A tryptophan near the C-terminus of the target, a bacterial DUF5615 domain-containing protein, lay at the center of the site occupied by the starting nanobody. Structures were computed, and changes in binding were judged from those models rather than at the bench.

Target sequence: MSILKIYLNENLSWKISKALRECGYDVVSSHETGMNAEEDDIQFEFAVSEKRAVVTNNFADFVKLCSEYSSSGKDHYGVIFTTKYTTSEIIRRLRILLKTMTAEQLKNQIRWLNEFD

Starting nanobody sequence: QVQLVESGGGVVQPGRSLRLSCAASGSTLSNYYLGWYRQAPGKQRELVASIFTTTGLANYADSVKGRFTISRDNSKNTMYLQMNSLKPEDTAVYYCYALDLALVQTVPSGDVGYWGQGTQVTVSS

Residues were numbered sequentially along each chain, not by an antibody scheme. The binder's Tyr33, Phe52, Leu99, Leu101 and Val104 surrounded that tryptophan, target Trp112. Each design was made from, and compared with, the best one so far, termed the working design.

## Design 1: F52L, L57K, L99P, L101S

This variant, modelled with the target, was seemingly a far weaker binder and was discarded. No reliable pose emerged. Binder Phe52, Leu99 and Leu101 had all touched target Trp112, while binder Leu57 had rested against target Cys66, Ser67 and Ile110. Stripping so much hydrophobic surface probably undermined the interface, although no single mutation could be blamed.

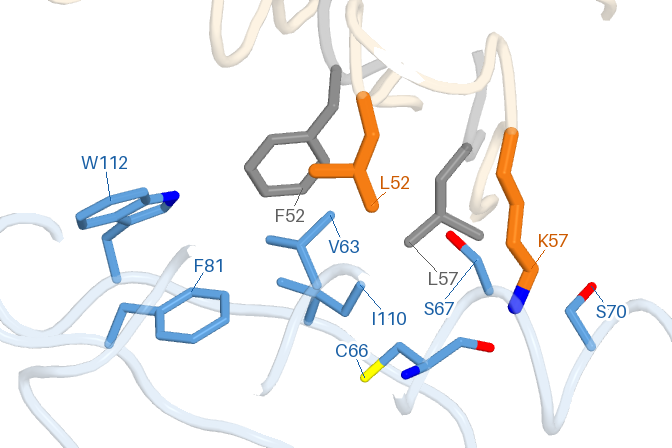
F52L and L57K laid onto the earlier design's pose near target Val63, Cys66, Ile110 and Trp112, with old side chains in gray, new ones in orange and target residues in blue. The close-ups each come from a single predicted structure, whose polar contacts are dashed; only those that persist from model to model count as bonds in the text.

## Design 2: Y33W, F52L, L57V, Q105E

Following these mutations, the complex showed impaired predicted binding, and the starting design was kept. The pose shifted. In CDR1, Trp33 reached target Phe59 and Ile110 as well as Trp112. In CDR2, however, Leu52 met only target Phe59, whereas Phe52 had spanned Val63, Phe81, Ile110 and Trp112, and Val57 only grazed the target. In CDR3, Glu105 gave up the glutamine's contacts with target Asn57 and Phe59 and formed a backbone hydrogen bond to Lys84. The smaller CDR2 side chains may have seated the binder less well.

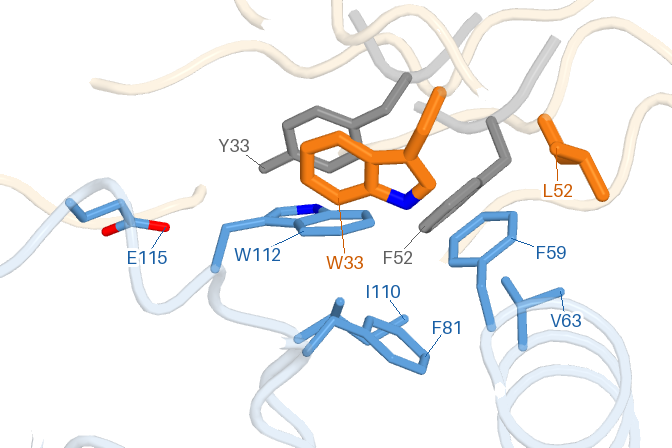
F52L and Y33W with target Phe59, Val63, Phe81, Ile110 and Trp112.

## Design 3: G113D

In the G113D variant, predicted recognition of the target improved, and it became the working design. The CDR3 glycine had made no lasting contact, and the aspartate only brushed target Asn114. Nearby, binder Ser109 gained hydrogen bonds to target Thr83 and the Lys84 backbone and settled against Tyr85, while binder Gln105 left target Phe59. The benefit may therefore have come from a repositioned loop more than from the aspartate's own contact.

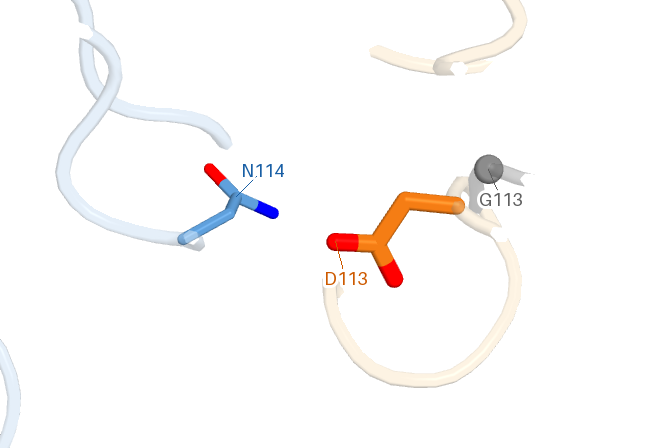
G113D beside target Asn114.

## Design 4: T55F

T55F was predicted to bind the target less well and was not retained. Thr55, in CDR2, had only skimmed target Val63, and phenylalanine made fuller contact with it. However, binder Asn59 lost its hydrogen bond to the backbone of target Ile110, suggesting that the bulky ring disturbed the neighboring strand contact.

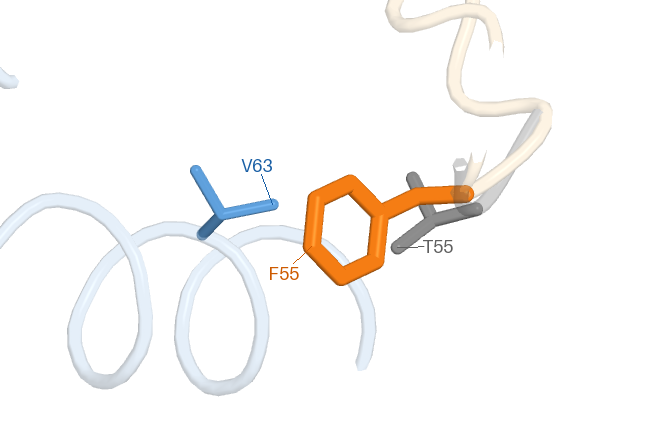
T55F beside target Val63.

## Design 5: Y33H

Here Y33H sharply lowered predicted binding, and the working design stood. Histidine preserved the tyrosine's contact with target Trp112 and added a hydrogen bond to it, but binder Asn59 lost its bond to the backbone of target Asn108. A smaller, more polar ring was apparently a poor partner for the indole, even with the added bond.

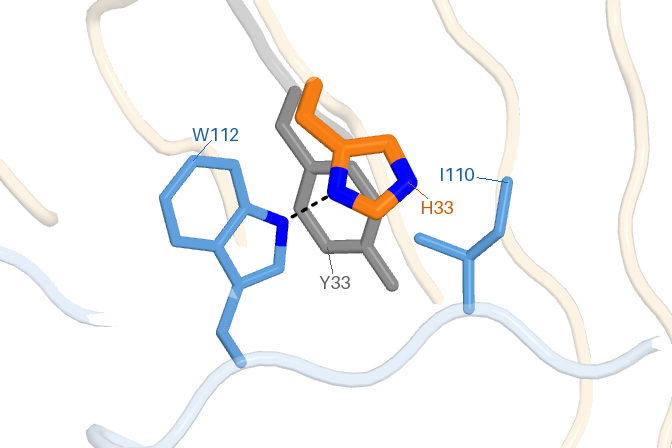
Y33H with target Ile110 and Trp112.

## Design 6: Y33R

The modelled Y33R variant appeared to be a much weaker binder and was dropped. It could not be placed on the target with confidence, so no new contacts could be read. A flexible, charged side chain plausibly could not replace the tyrosine ring against target Trp112.

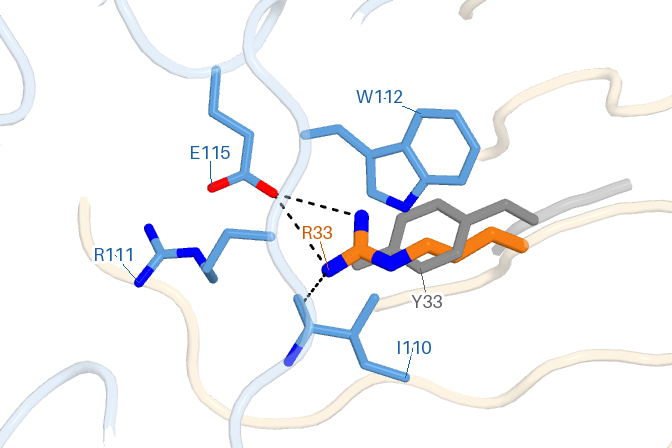
Y33R with target Ile110, Arg111, Trp112 and Glu115.

## Design 7: S109G

After S109G, the complex showed improved predicted binding, and the mutation joined G113D in the working design. Removing this CDR3 side chain sacrificed its hydrogen bonds to target Thr83 and Lys84 and its contact with Tyr85. Glycine kept the main-chain pairing with target Lys84 and added a backbone hydrogen bond to Asn114. Binder Val104 also paired with the backbone of target Lys84, and binder Asp113 moved against target Asn114. Glycine's small size and conformational freedom probably let the loop lie closer.

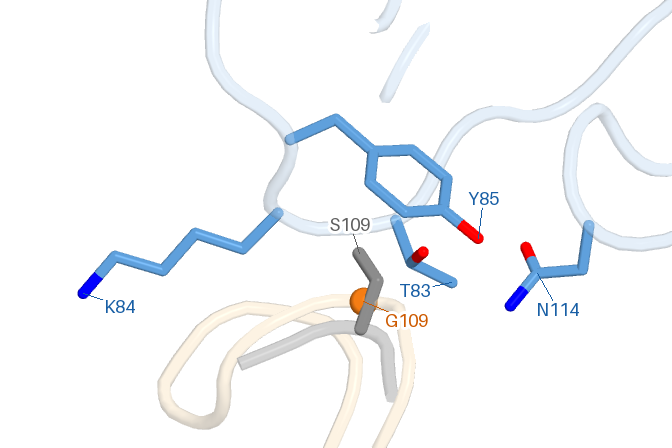
S109G with target Thr83, Lys84, Tyr85 and Asn114.

## Design 8: Y33L

With Y33L, predicted recognition was far poorer than in the working design, which was kept. Leucine still touched target Trp112, but binder Phe52 lost target Phe81, binder Leu99 lost target Asn114, and binder Val104 no longer paired with target Lys84. Hydrophobicity alone seemed insufficient, perhaps because the broad tyrosine ring also supported the surrounding loops.

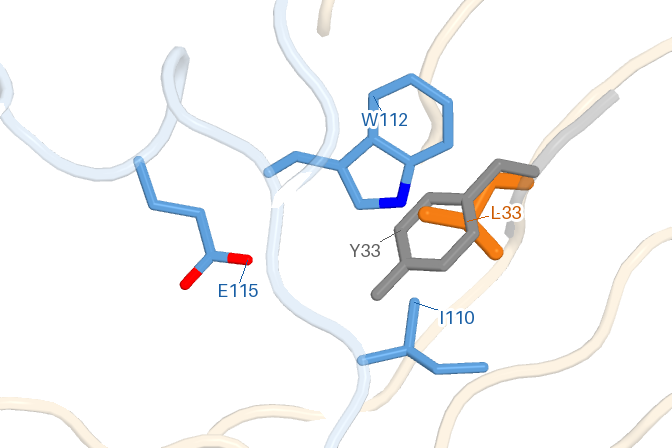
Y33L with target Ile110, Trp112 and Glu115.

## Design 9: Y33M

Y33M was computed to bind much worse and was set aside. Methionine, like tyrosine, lay against target Trp112, yet CDR3 loosened: Leu99 and Gly109 lost target Asn114, and Val112 lost target Thr83. As with leucine, new contacts from binder Asn59 to target Ile110 and binder Gln105 to target Phe59 did not appear to make up for the missing ring.

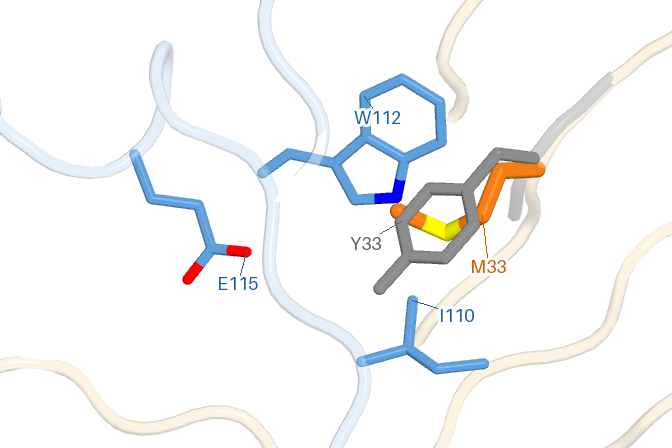
Y33M with target Ile110, Trp112 and Glu115.

## Design 10: V112G

Here V112G greatly reduced predicted binding and was not carried forward. Binder Val112, in CDR3, had rested on target Thr83, whereas glycine made no persistent contact. Binder Leu99 and Gly109 also lost target Asn114, and binder Leu57 lost target Ser67. The branched valine may have braced the loop, so that glycine here removed a support.

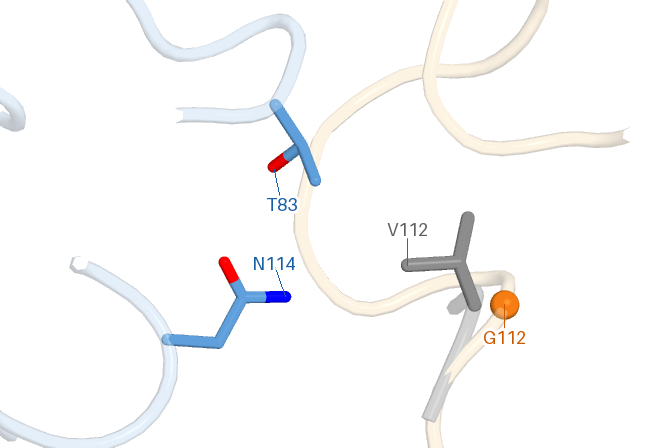
V112G with target Thr83 and Asn114.

## Design 11: G110T

Modelled in complex, the G110T variant seemed no different as a binder, and glycine was retained. Both residues made only glancing contact with target Tyr85. This CDR3 position apparently had room for a small side chain, but threonine found no partner.

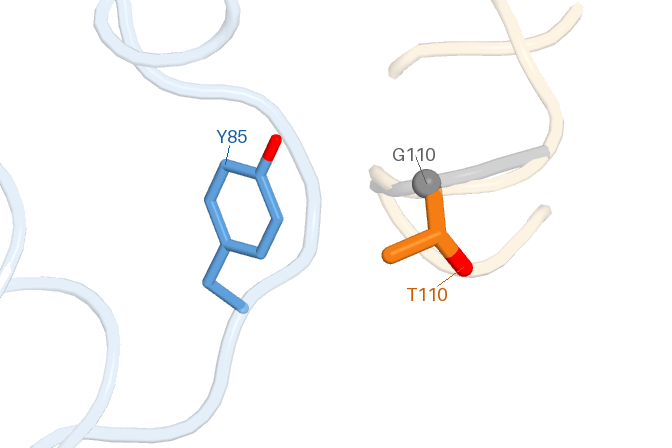
G110T beside target Tyr85.

## Design 12: Y33V, L57Y, G109R, G110N

Following these mutations, predicted binding was severely impaired, and none was kept. Binder Tyr57 extended the leucine's contact with target Ser67 to Val63, Cys66 and Ile110, and binder Val33 still touched target Trp112. In CDR3, however, Arg109 lost the glycine's backbone bonds to target Lys84 and Asn114, Asn110 drifted from target Tyr85, and Val104 left target Trp112. The changes at positions 33 and 109 were plausible causes, and any benefit of Tyr57 could not be separated from them.

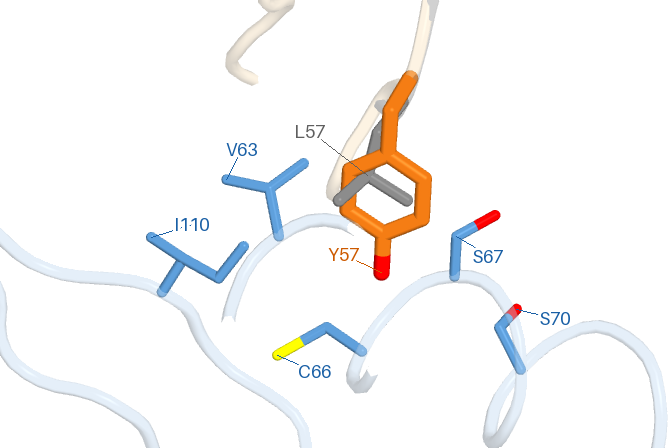
L57Y with target Val63, Cys66, Ser67 and Ile110.

## Design 13: Y97K

In the Y97K variant, predicted recognition roughly equaled that of the working design, which stayed in place. Tyr97, at the base of CDR3, had only brushed target Asn114, while lysine formed a salt bridge with target Glu115. Binder Leu99 and Val112 lost target Asn114 and Thr83, respectively, which may have offset the new charge pair.

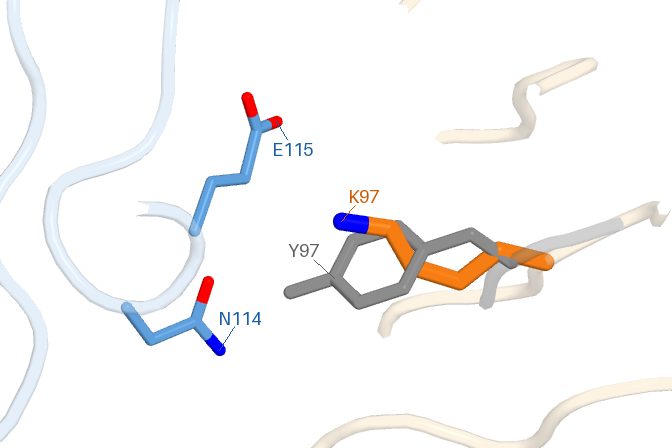
Y97K with target Asn114 and Glu115.

## Design 14: G109P

G109P was expected to bind less well and was not adopted. Proline lay against target Lys84 and Tyr85 but lost the glycine's backbone bonds to Lys84 and Asn114. Binder Val104 also lost its pairing with target Lys84. Proline has no amide hydrogen and restricts the main chain, which likely conflicted with a position that bound through its backbone.

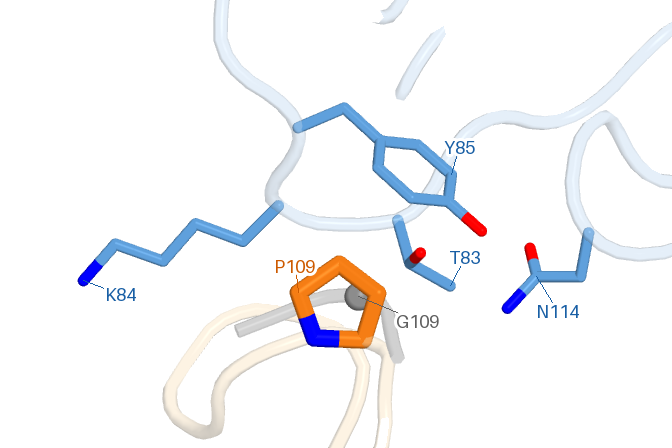
G109P with target Thr83, Lys84, Tyr85 and Asn114.

## Design 15: S30D, A58K, Q105L, G110D

Together these mutations raised predicted binding, and all entered the working design. Binder Asp110 formed a hydrogen bond to target Tyr85 and a salt bridge with target Arg93, where glycine had scarcely reached Tyr85. Binder Leu105 lay against target Asn57, replacing the glutamine's hydrogen bond to that residue's backbone. Binder positions 30 and 58 had no stable target contact before or after. The new charge pair was a plausible contributor, given the neutral result with threonine, but no mutation was tested alone.

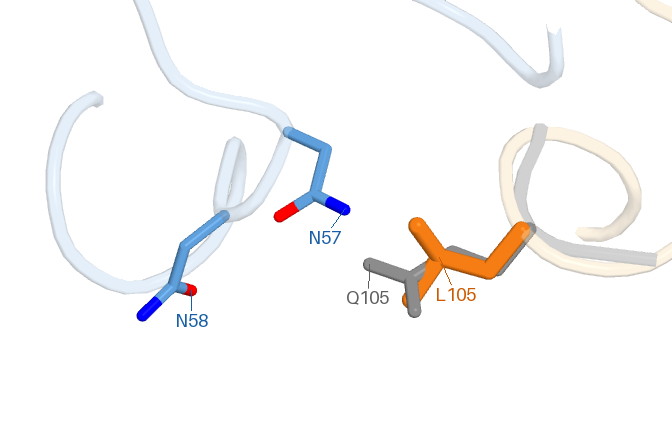
Q105L with target Asn57 and Asn58.

## Design 16: F52V, N59L, L99S, D113N

This variant was seemingly a far weaker binder in the model and was discarded. Binder Val52 kept target Val63 but lost Phe81, Ile110 and Trp112. Binder Leu59 touched target Gln109 and Ile110 but could not reproduce the asparagine's hydrogen bonds to the Asn108 and Ile110 backbone. Binder Ser99 kept target Trp112 but lost Asn114, while binder Asn113 preserved the hydrogen bond to Asn114. Reduced hydrophobic coverage and lost strand bonds probably both mattered, though their shares were unresolved.

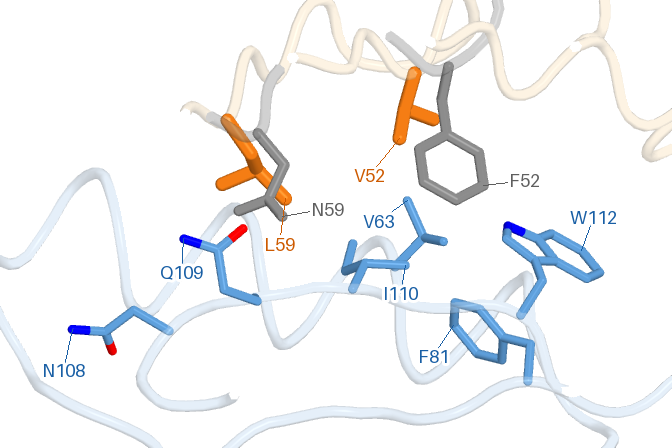
F52V and N59L with target Val63, Phe81, Asn108, Gln109, Ile110 and Trp112.

## Final design and site preferences

Design 15 was the best overall, carrying S30D, A58K, Q105L, S109G, G110D and G113D. Its interface was modelled with confidence, and its predicted binding was far better than that of the starting nanobody.

Final sequence: QVQLVESGGGVVQPGRSLRLSCAASGSTLDNYYLGWYRQAPGKQRELVASIFTTTGLKNYADSVKGRFTISRDNSKNTMYLQMNSLKPEDTAVYYCYALDLALVLTVPGDDVDYWGQGTQVTVSS

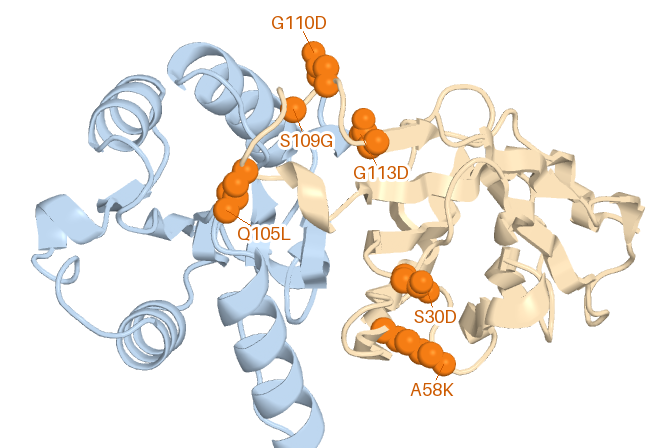
The final complex, with the target in pale blue, the binder in pale orange and side chains that differ from the start as orange spheres.

The predictions favored a hydrophobic collar around target Trp112, built from binder Tyr33, Phe52, Leu99, Leu101 and Val104. Tyr33 had the clearest support, since every single substitution tried there was far worse. The case for an aromatic residue at binder position 52, reaching target Val63, Phe81 and Ile110, rested on combined mutations. Polar anchors flanked this core, with binder Asn59 bonding to the backbone of target Asn108 and Ile110, and binder Tyr37 to target Glu115.

In CDR3, the models favored glycine at position 109 for backbone bonds to target Lys84 and Asn114, valine at 112 against target Thr83, and aspartate at 113 beside target Asn114. Aspartate at binder position 110, facing target Tyr85 and Arg93, was favored as part of a group. The predictions argued against thinning the collar, placing a bulky ring at binder position 55, putting proline at 109 or removing the side chain at 112.